Designing a nanobody against a Lewinella polyketide cyclase

Target, a polyketide cyclase from unclassified Lewinella (possibly one domain of it): MKKHITTTNPISAPASEVWANLRTGEGVDKWLPPVTACRVEGNRRYCEAGEARLEETIEESNDEAMTFRYSIQKQDMMPVIDIEGTMRVEAVDANNCLLHWDVDFGVESEELFAQLEPNIKGMYAAAAAGLGELALA

Starting nanobody and first baseline, numbered sequentially along the chain: QVQLVESGGGLVQAGGSLRLSCTASGRIRRIIKAAWFRQAPGKEREFLATVLGLSGVTYYMDSVKGRFTISRDKGKNTVYLQMDSLKPEDTAVYYCTAYVLGSELERYWGQGTQVTVSS

Modelled complex:
């Protein structure tokens, strides 16, 4: 079944500095809690989360909208398929922004989704905090 | 250069507790994020928990949530993993890893510490 999660997390850092850490798709391992390695080759992104592997496509990186879109073709981190994500940075003031992170995916049951949703939201909140700390580093 | 050293592993009975420590040594300006992984015999290394260096924000895998607590002491460049209600299934080598800003920002791994939980 198809599911959608929308998150918004505040970041105590300038929007431009946060966006600088997102726009190329590189460096995910520096701010996303489970990820330990990340490399980008053209529009393809390859990440590792311990032993888990993710193979992704960078679909769009829009500097004007501070919006990054990706899709995941292979992953063994979670029991979900057809992952498509959108991350957008919105300035609040000179030193604060919001990270909007939306994701769509297939999951086999409502029960499994109910278990996954809080974990995904928690991971995205921790990632937003990580981006803020990295942006100020 | 920067090194991470784990300690605090050992043998404990099921239901018991252990506290692991991971101390960063060398020239350290800041720890950006730190995490604990474990590897049980015959299994792949798995992520357990992370803690951010400034804010202290944490994130846990469901399998250890509520039983394990990750924390840090900024003054000692040390990250802890408090493990409560231990089960035989928690038997593994536990590794710490961190992104550390020394002269440059780099990822480091410790050599691991053994935890054995007897029934």

All structures and changes in binding here come from computation, not experiment.

Step 1. Nanobody R30 grazes target L136 and A137, while S55 hydrogen-bonds to target E133. What do R30P and S55E do together? Prediction: Computed binding goes down sharply, and no reliable pose emerges. Glutamate may repel target E133, or proline may distort CDR1.

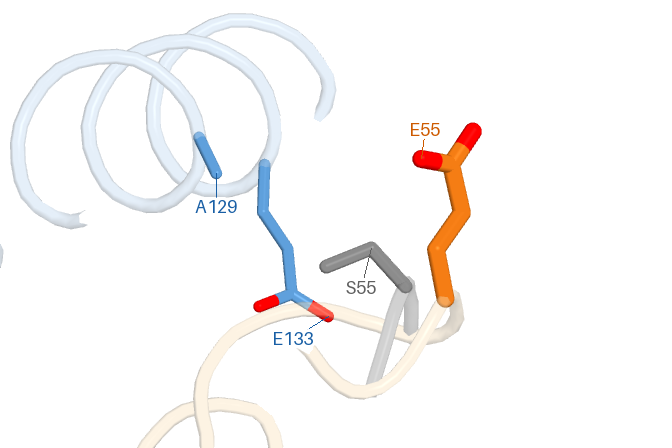
S55E near target A129 and E133, with the old side chain gray, the new one orange and target residues blue. These views use one predicted model apiece and draw its polar contacts as dashes; some don't hold up in repeat predictions, and the text doesn't count them.

Step 2. T50 rests on target P33, and R107 hydrogen-bonds to the backbone of target D29, V35 and T36. How does T50W with R107F compare? Prediction: Computed binding holds about level, and the baseline stays. W50 adds contact with target A126, while F107 only packs against target T36. Added packing may offset lost hydrogen bonds.

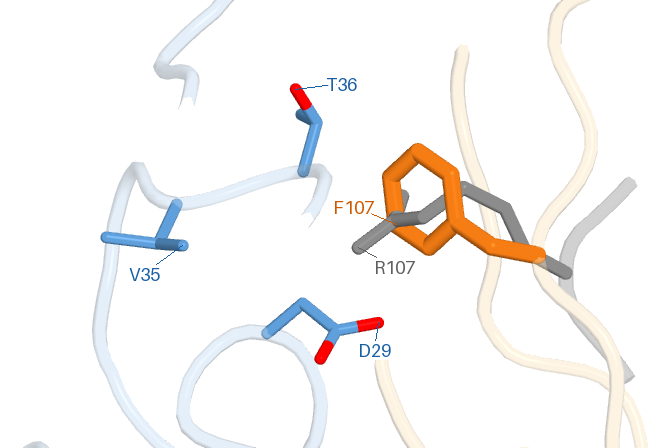
R107F beside target D29, V35 and T36.

Step 3. Y59 lies against target P33, N119, G122 and M123, hydrogen-bonding to N119; R30 is peripheral. What follows from R30I and Y59L? Prediction: The design is much less likely to bind, by the model, and cannot be placed with confidence. Leucine lacks tyrosine's ring and hydroxyl, which may matter, though R30I could contribute.

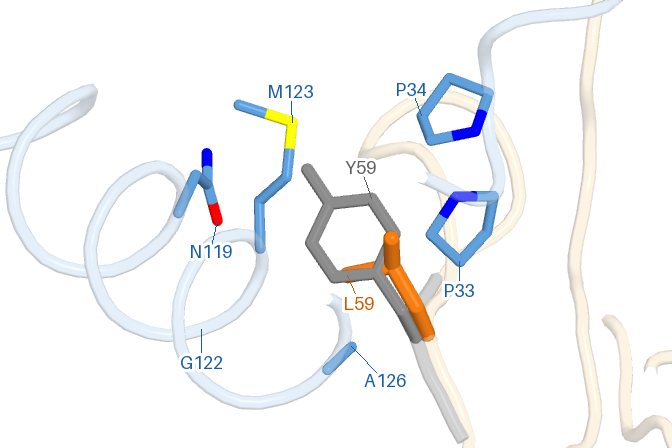
Y59L with target P33, P34, N119, G122, M123 and A126.

Step 4. G53 only brushes target E133. What if G53P accompanies Y59R, which replaces the tyrosine spanning target P33 and M123? Prediction: This pair diminishes computed binding. R59 touches only target P34, framework contacts with target G50 and E51 disappear, and nanobody E46 approaches the like-charged E51. Arginine probably suits the tyrosine's largely nonpolar site poorly, although proline may also strain CDR2.

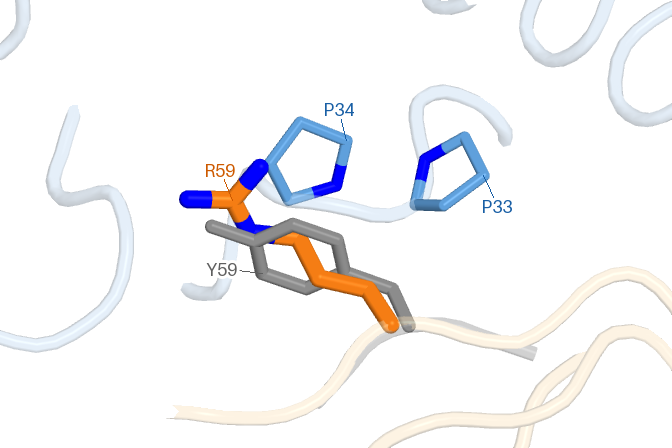
Y59R near target P33 and P34, with the old binder laid onto the new pose.

Step 5. I32, in CDR1, makes only glancing contact with target K30, E133 and A137. Does I32Q matter? Prediction: It brings a predicted gain and becomes the baseline. Q32 is just as loosely engaged, near target G130, E133 and L134. Nanobody F37 picks up target A49, but other contacts vanish. A polar side chain may suit this edge, though the contacts do not explain the gain.

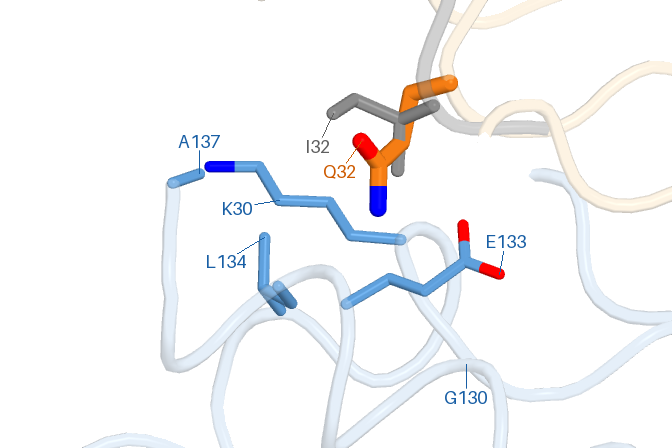
I32Q among target K30, G130, E133, L134 and A137.

Step 6. V57 sits against target A126 and A129. What does the single replacement V57L do? Prediction: Computed binding goes down. L57 keeps only target A126, and nanobody T50 loses a hydrogen bond to the backbone of target P33. The shorter valine seems to fit this flat, alanine-lined helix face better.

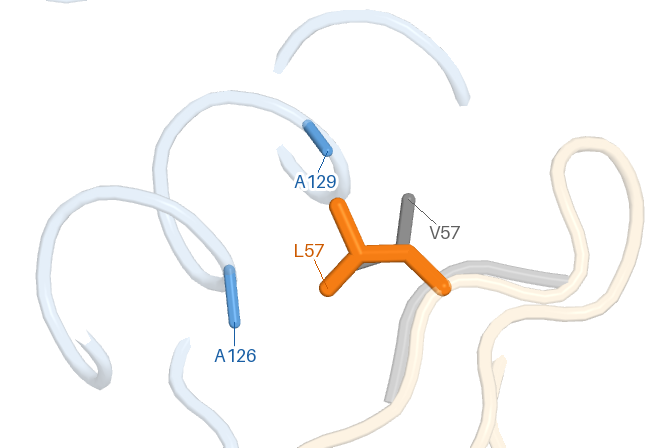
V57L facing target A126 and A129.

Step 7. S55 hydrogen-bonds to target E133; Y99 does so to target D29 and also leans on target K30. How do S55Y and Y99D fare? Prediction: They come out far behind in the prediction, without a dependable pose. Tyrosine may be too bulky at 55, and aspartate at 99 would face the negative charge of target D29.

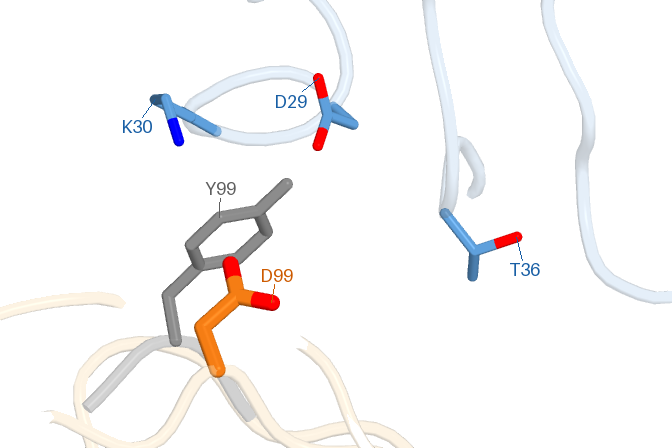
Y99D near target D29, K30 and T36.

Step 8. R30 skims target E133 and A137, while L54 packs against that E133 and hydrogen-bonds to it through its own backbone. What about the conservative replacements R30K and L54V? Prediction: The result is a predicted loss. V54 keeps both interactions, K30 on the nanobody grazes only target A137, and F37 leaves target A49. These small shifts offer no clear explanation.

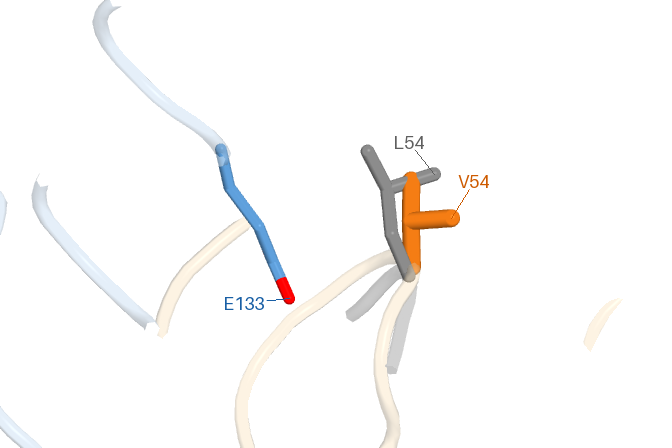
L54V beside target E133.

Step 9. Q32 lightly touches target G130, E133 and L134, and Y99 contacts target D29 and K30, with a hydrogen bond to D29. Where do Q32L and Y99L lead? Prediction: The design is more likely to bind, by the model, and both replacements enter the baseline. L32 remains marginal. L99 packs only on target K30, while nanobody R107 regains a hydrogen bond to the backbone of target D29. Leucine may suit the lysine's nonpolar stem, but neither replacement is tested alone.

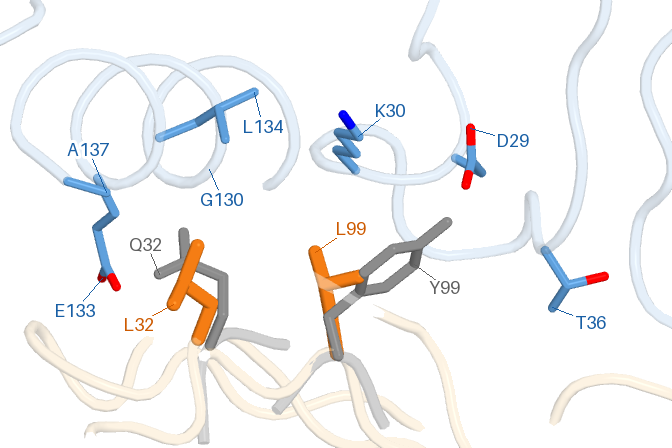
Y99L and Q32L with target D29, K30, T36, G130, E133, L134 and A137.

Step 10. L54 lies on target E133, and R107 hydrogen-bonds to the backbone of target D29 and T36. What happens with L54G and R107F? Prediction: Computed binding is essentially unchanged, so the baseline stands. G54 retains the backbone hydrogen bond, which needs no side chain. F107 lies against target D29 and T36, perhaps making up in packing what it loses in hydrogen bonds.

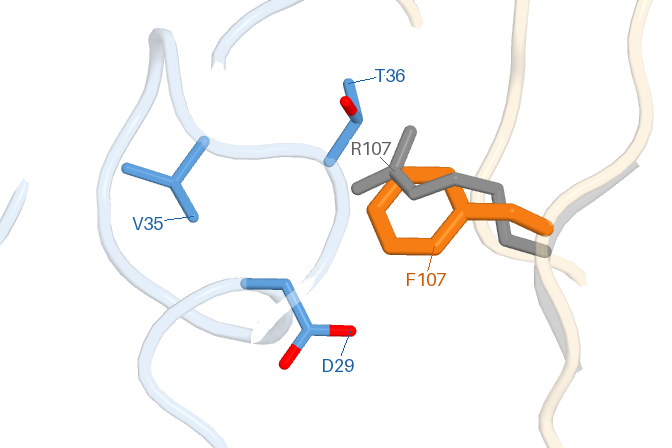
R107F alongside target D29, V35 and T36.

Step 11. L32 brushes target E133, L134 and A137, while L52 packs against target A129, G130 and E133. What is the effect of L32Q with L52F? Prediction: The pair is predicted to boost binding and forms the new baseline. F52 reaches target W31, P33, A126 and G130, and nanobody K33 gains hydrogen bonds to the backbone of target P33 and V35. Q32 stays peripheral. The ring plausibly fills the space between the target's loop and helix, though glutamine, which helped in step 5, may share the credit.

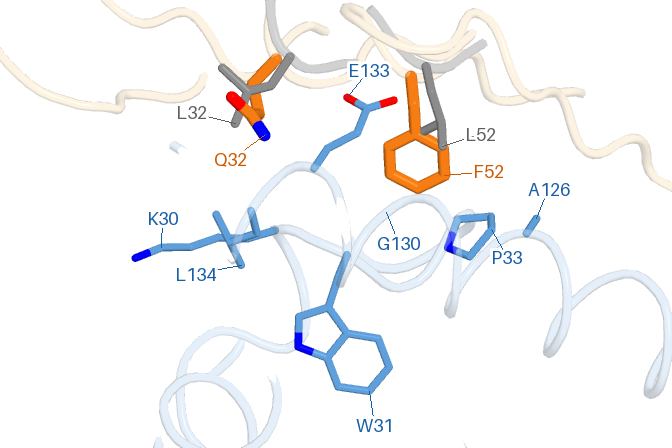
L52F and L32Q with target K30, W31, P33, A126, G130, E133 and L134.

Step 12. S55 hydrogen-bonds to and packs against target E133, and L99 rests on target K30. How does the design respond to S55D and L99D? Prediction: There is a large predicted loss, and no trustworthy complex forms. Each aspartate would sit near a target acid, E133 or D29, so repulsion is a likely cause.

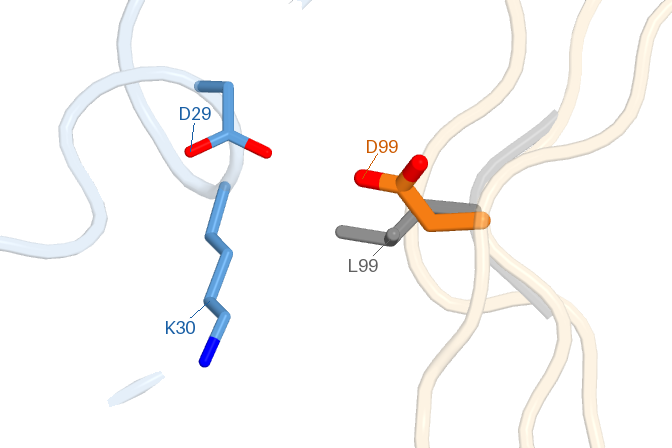
L99D near target D29 and K30.

Step 13. T50 and R107 each pack against a target residue and hydrogen-bond to its backbone, P33 and T36 respectively. What do T50I and R107T change? Prediction: Computed binding goes down steeply. I50 still packs but cannot make the hydrogen bond, T107 hardly reaches the target, and nanobody K33 loses its hold on target P33. Since phenylalanine was tolerated at 107, threonine may simply be too short, although T50I could also be responsible.

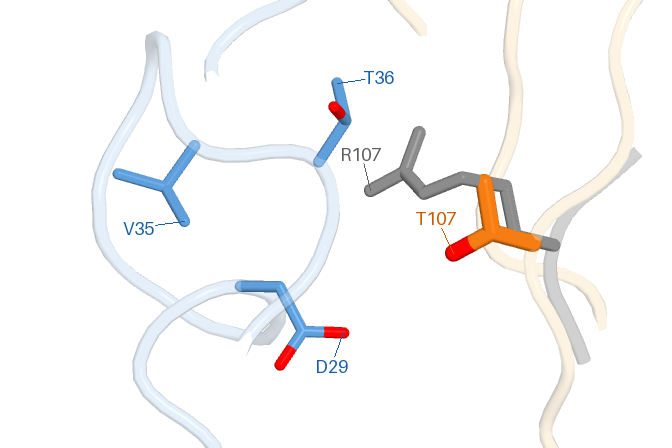
R107T with target D29, V35 and T36.

Step 14. F52 nestles among target W31, P33, A126 and G130, and L54 packs on target E133. How do F52I and L54Q compare? Prediction: They come out behind in the prediction. I52 touches target A129, G130 and E133, as leucine did, and Q54 keeps only the backbone hydrogen bond. Because glycine was tolerated at 54, losing the ring at 52 seems the likelier cause.

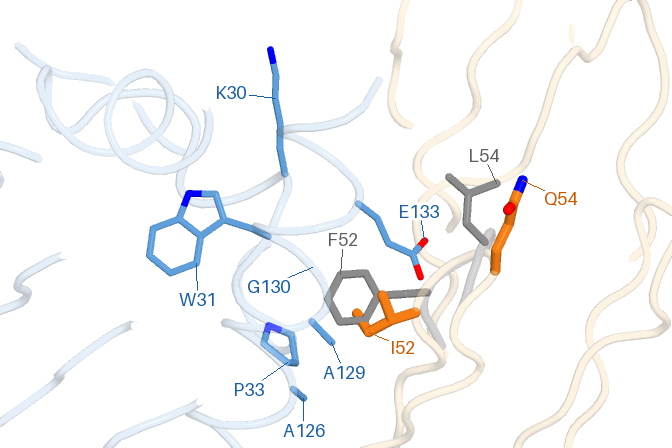
F52I and L54Q with target K30, W31, P33, A126, A129, G130 and E133.

Step 15. G53 grazes target E133, while Y59 covers target P33, G122 and M123 and hydrogen-bonds to the backbone of target N119. What comes of G53L with Y59L? Prediction: The design is far less likely to bind, by the model. L59 keeps the packing but not the hydrogen bond, and nanobody K33, R45 and T50 each lose a hydrogen bond too. Tyrosine may help seat the whole nanobody, or CDR2 may need glycine's flexibility.

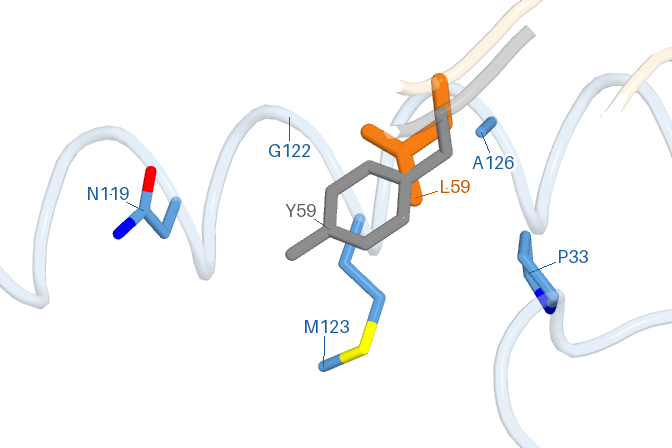
Y59L with target P33, N119, G122, M123 and A126.

The best design comes from step 11. It carries I32Q, L52F and Y99L, has a confidently modelled interface, and comes out far ahead of the start in the prediction.

Final sequence: QVQLVESGGGLVQAGGSLRLSCTASGRIRRIQKAAWFRQAPGKEREFLATVFGLSGVTYYMDSVKGRFTISRDKGKNTVYLQMDSLKPEDTAVYYCTALVLGSELERYWGQGTQVTVSS

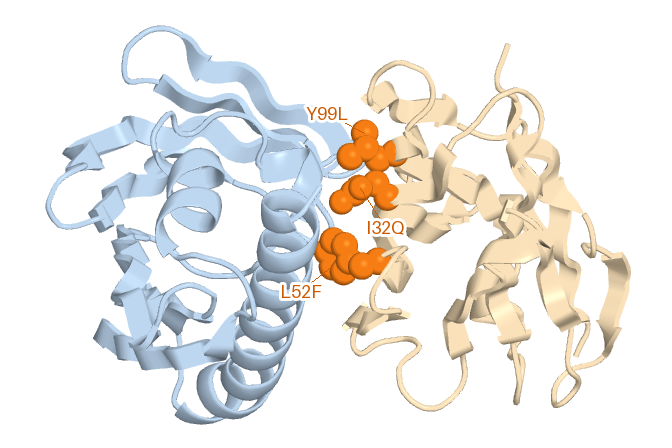
The final complex, target pale blue and binder pale orange, with side chains that differ from the start as orange spheres.

What does this target want? The predictions favor a binder that grips the target's D29 to T36 stretch and the helix from N119 to E133 together. Nanobody K33, T50 and R107 supply hydrogen bonds to the first stretch's backbone, framework F37, F47 and W109 pack around it, and R45 meets target E51. The favored side chains are an aromatic ring at 52, tyrosine at 59, compact valine at 57, serine at 55 against target E133, leucine at 99 against target K30, glutamine at 32 and something large at 107. Position 54 appears to contribute mainly its backbone.

The predictions argue against leucine at 57, acids at 55 or 99, a short side chain at 107, and replacing R30, G53 or Y59. All but the first of these cautions rest on paired replacements, so the blame on any one position remains an inference.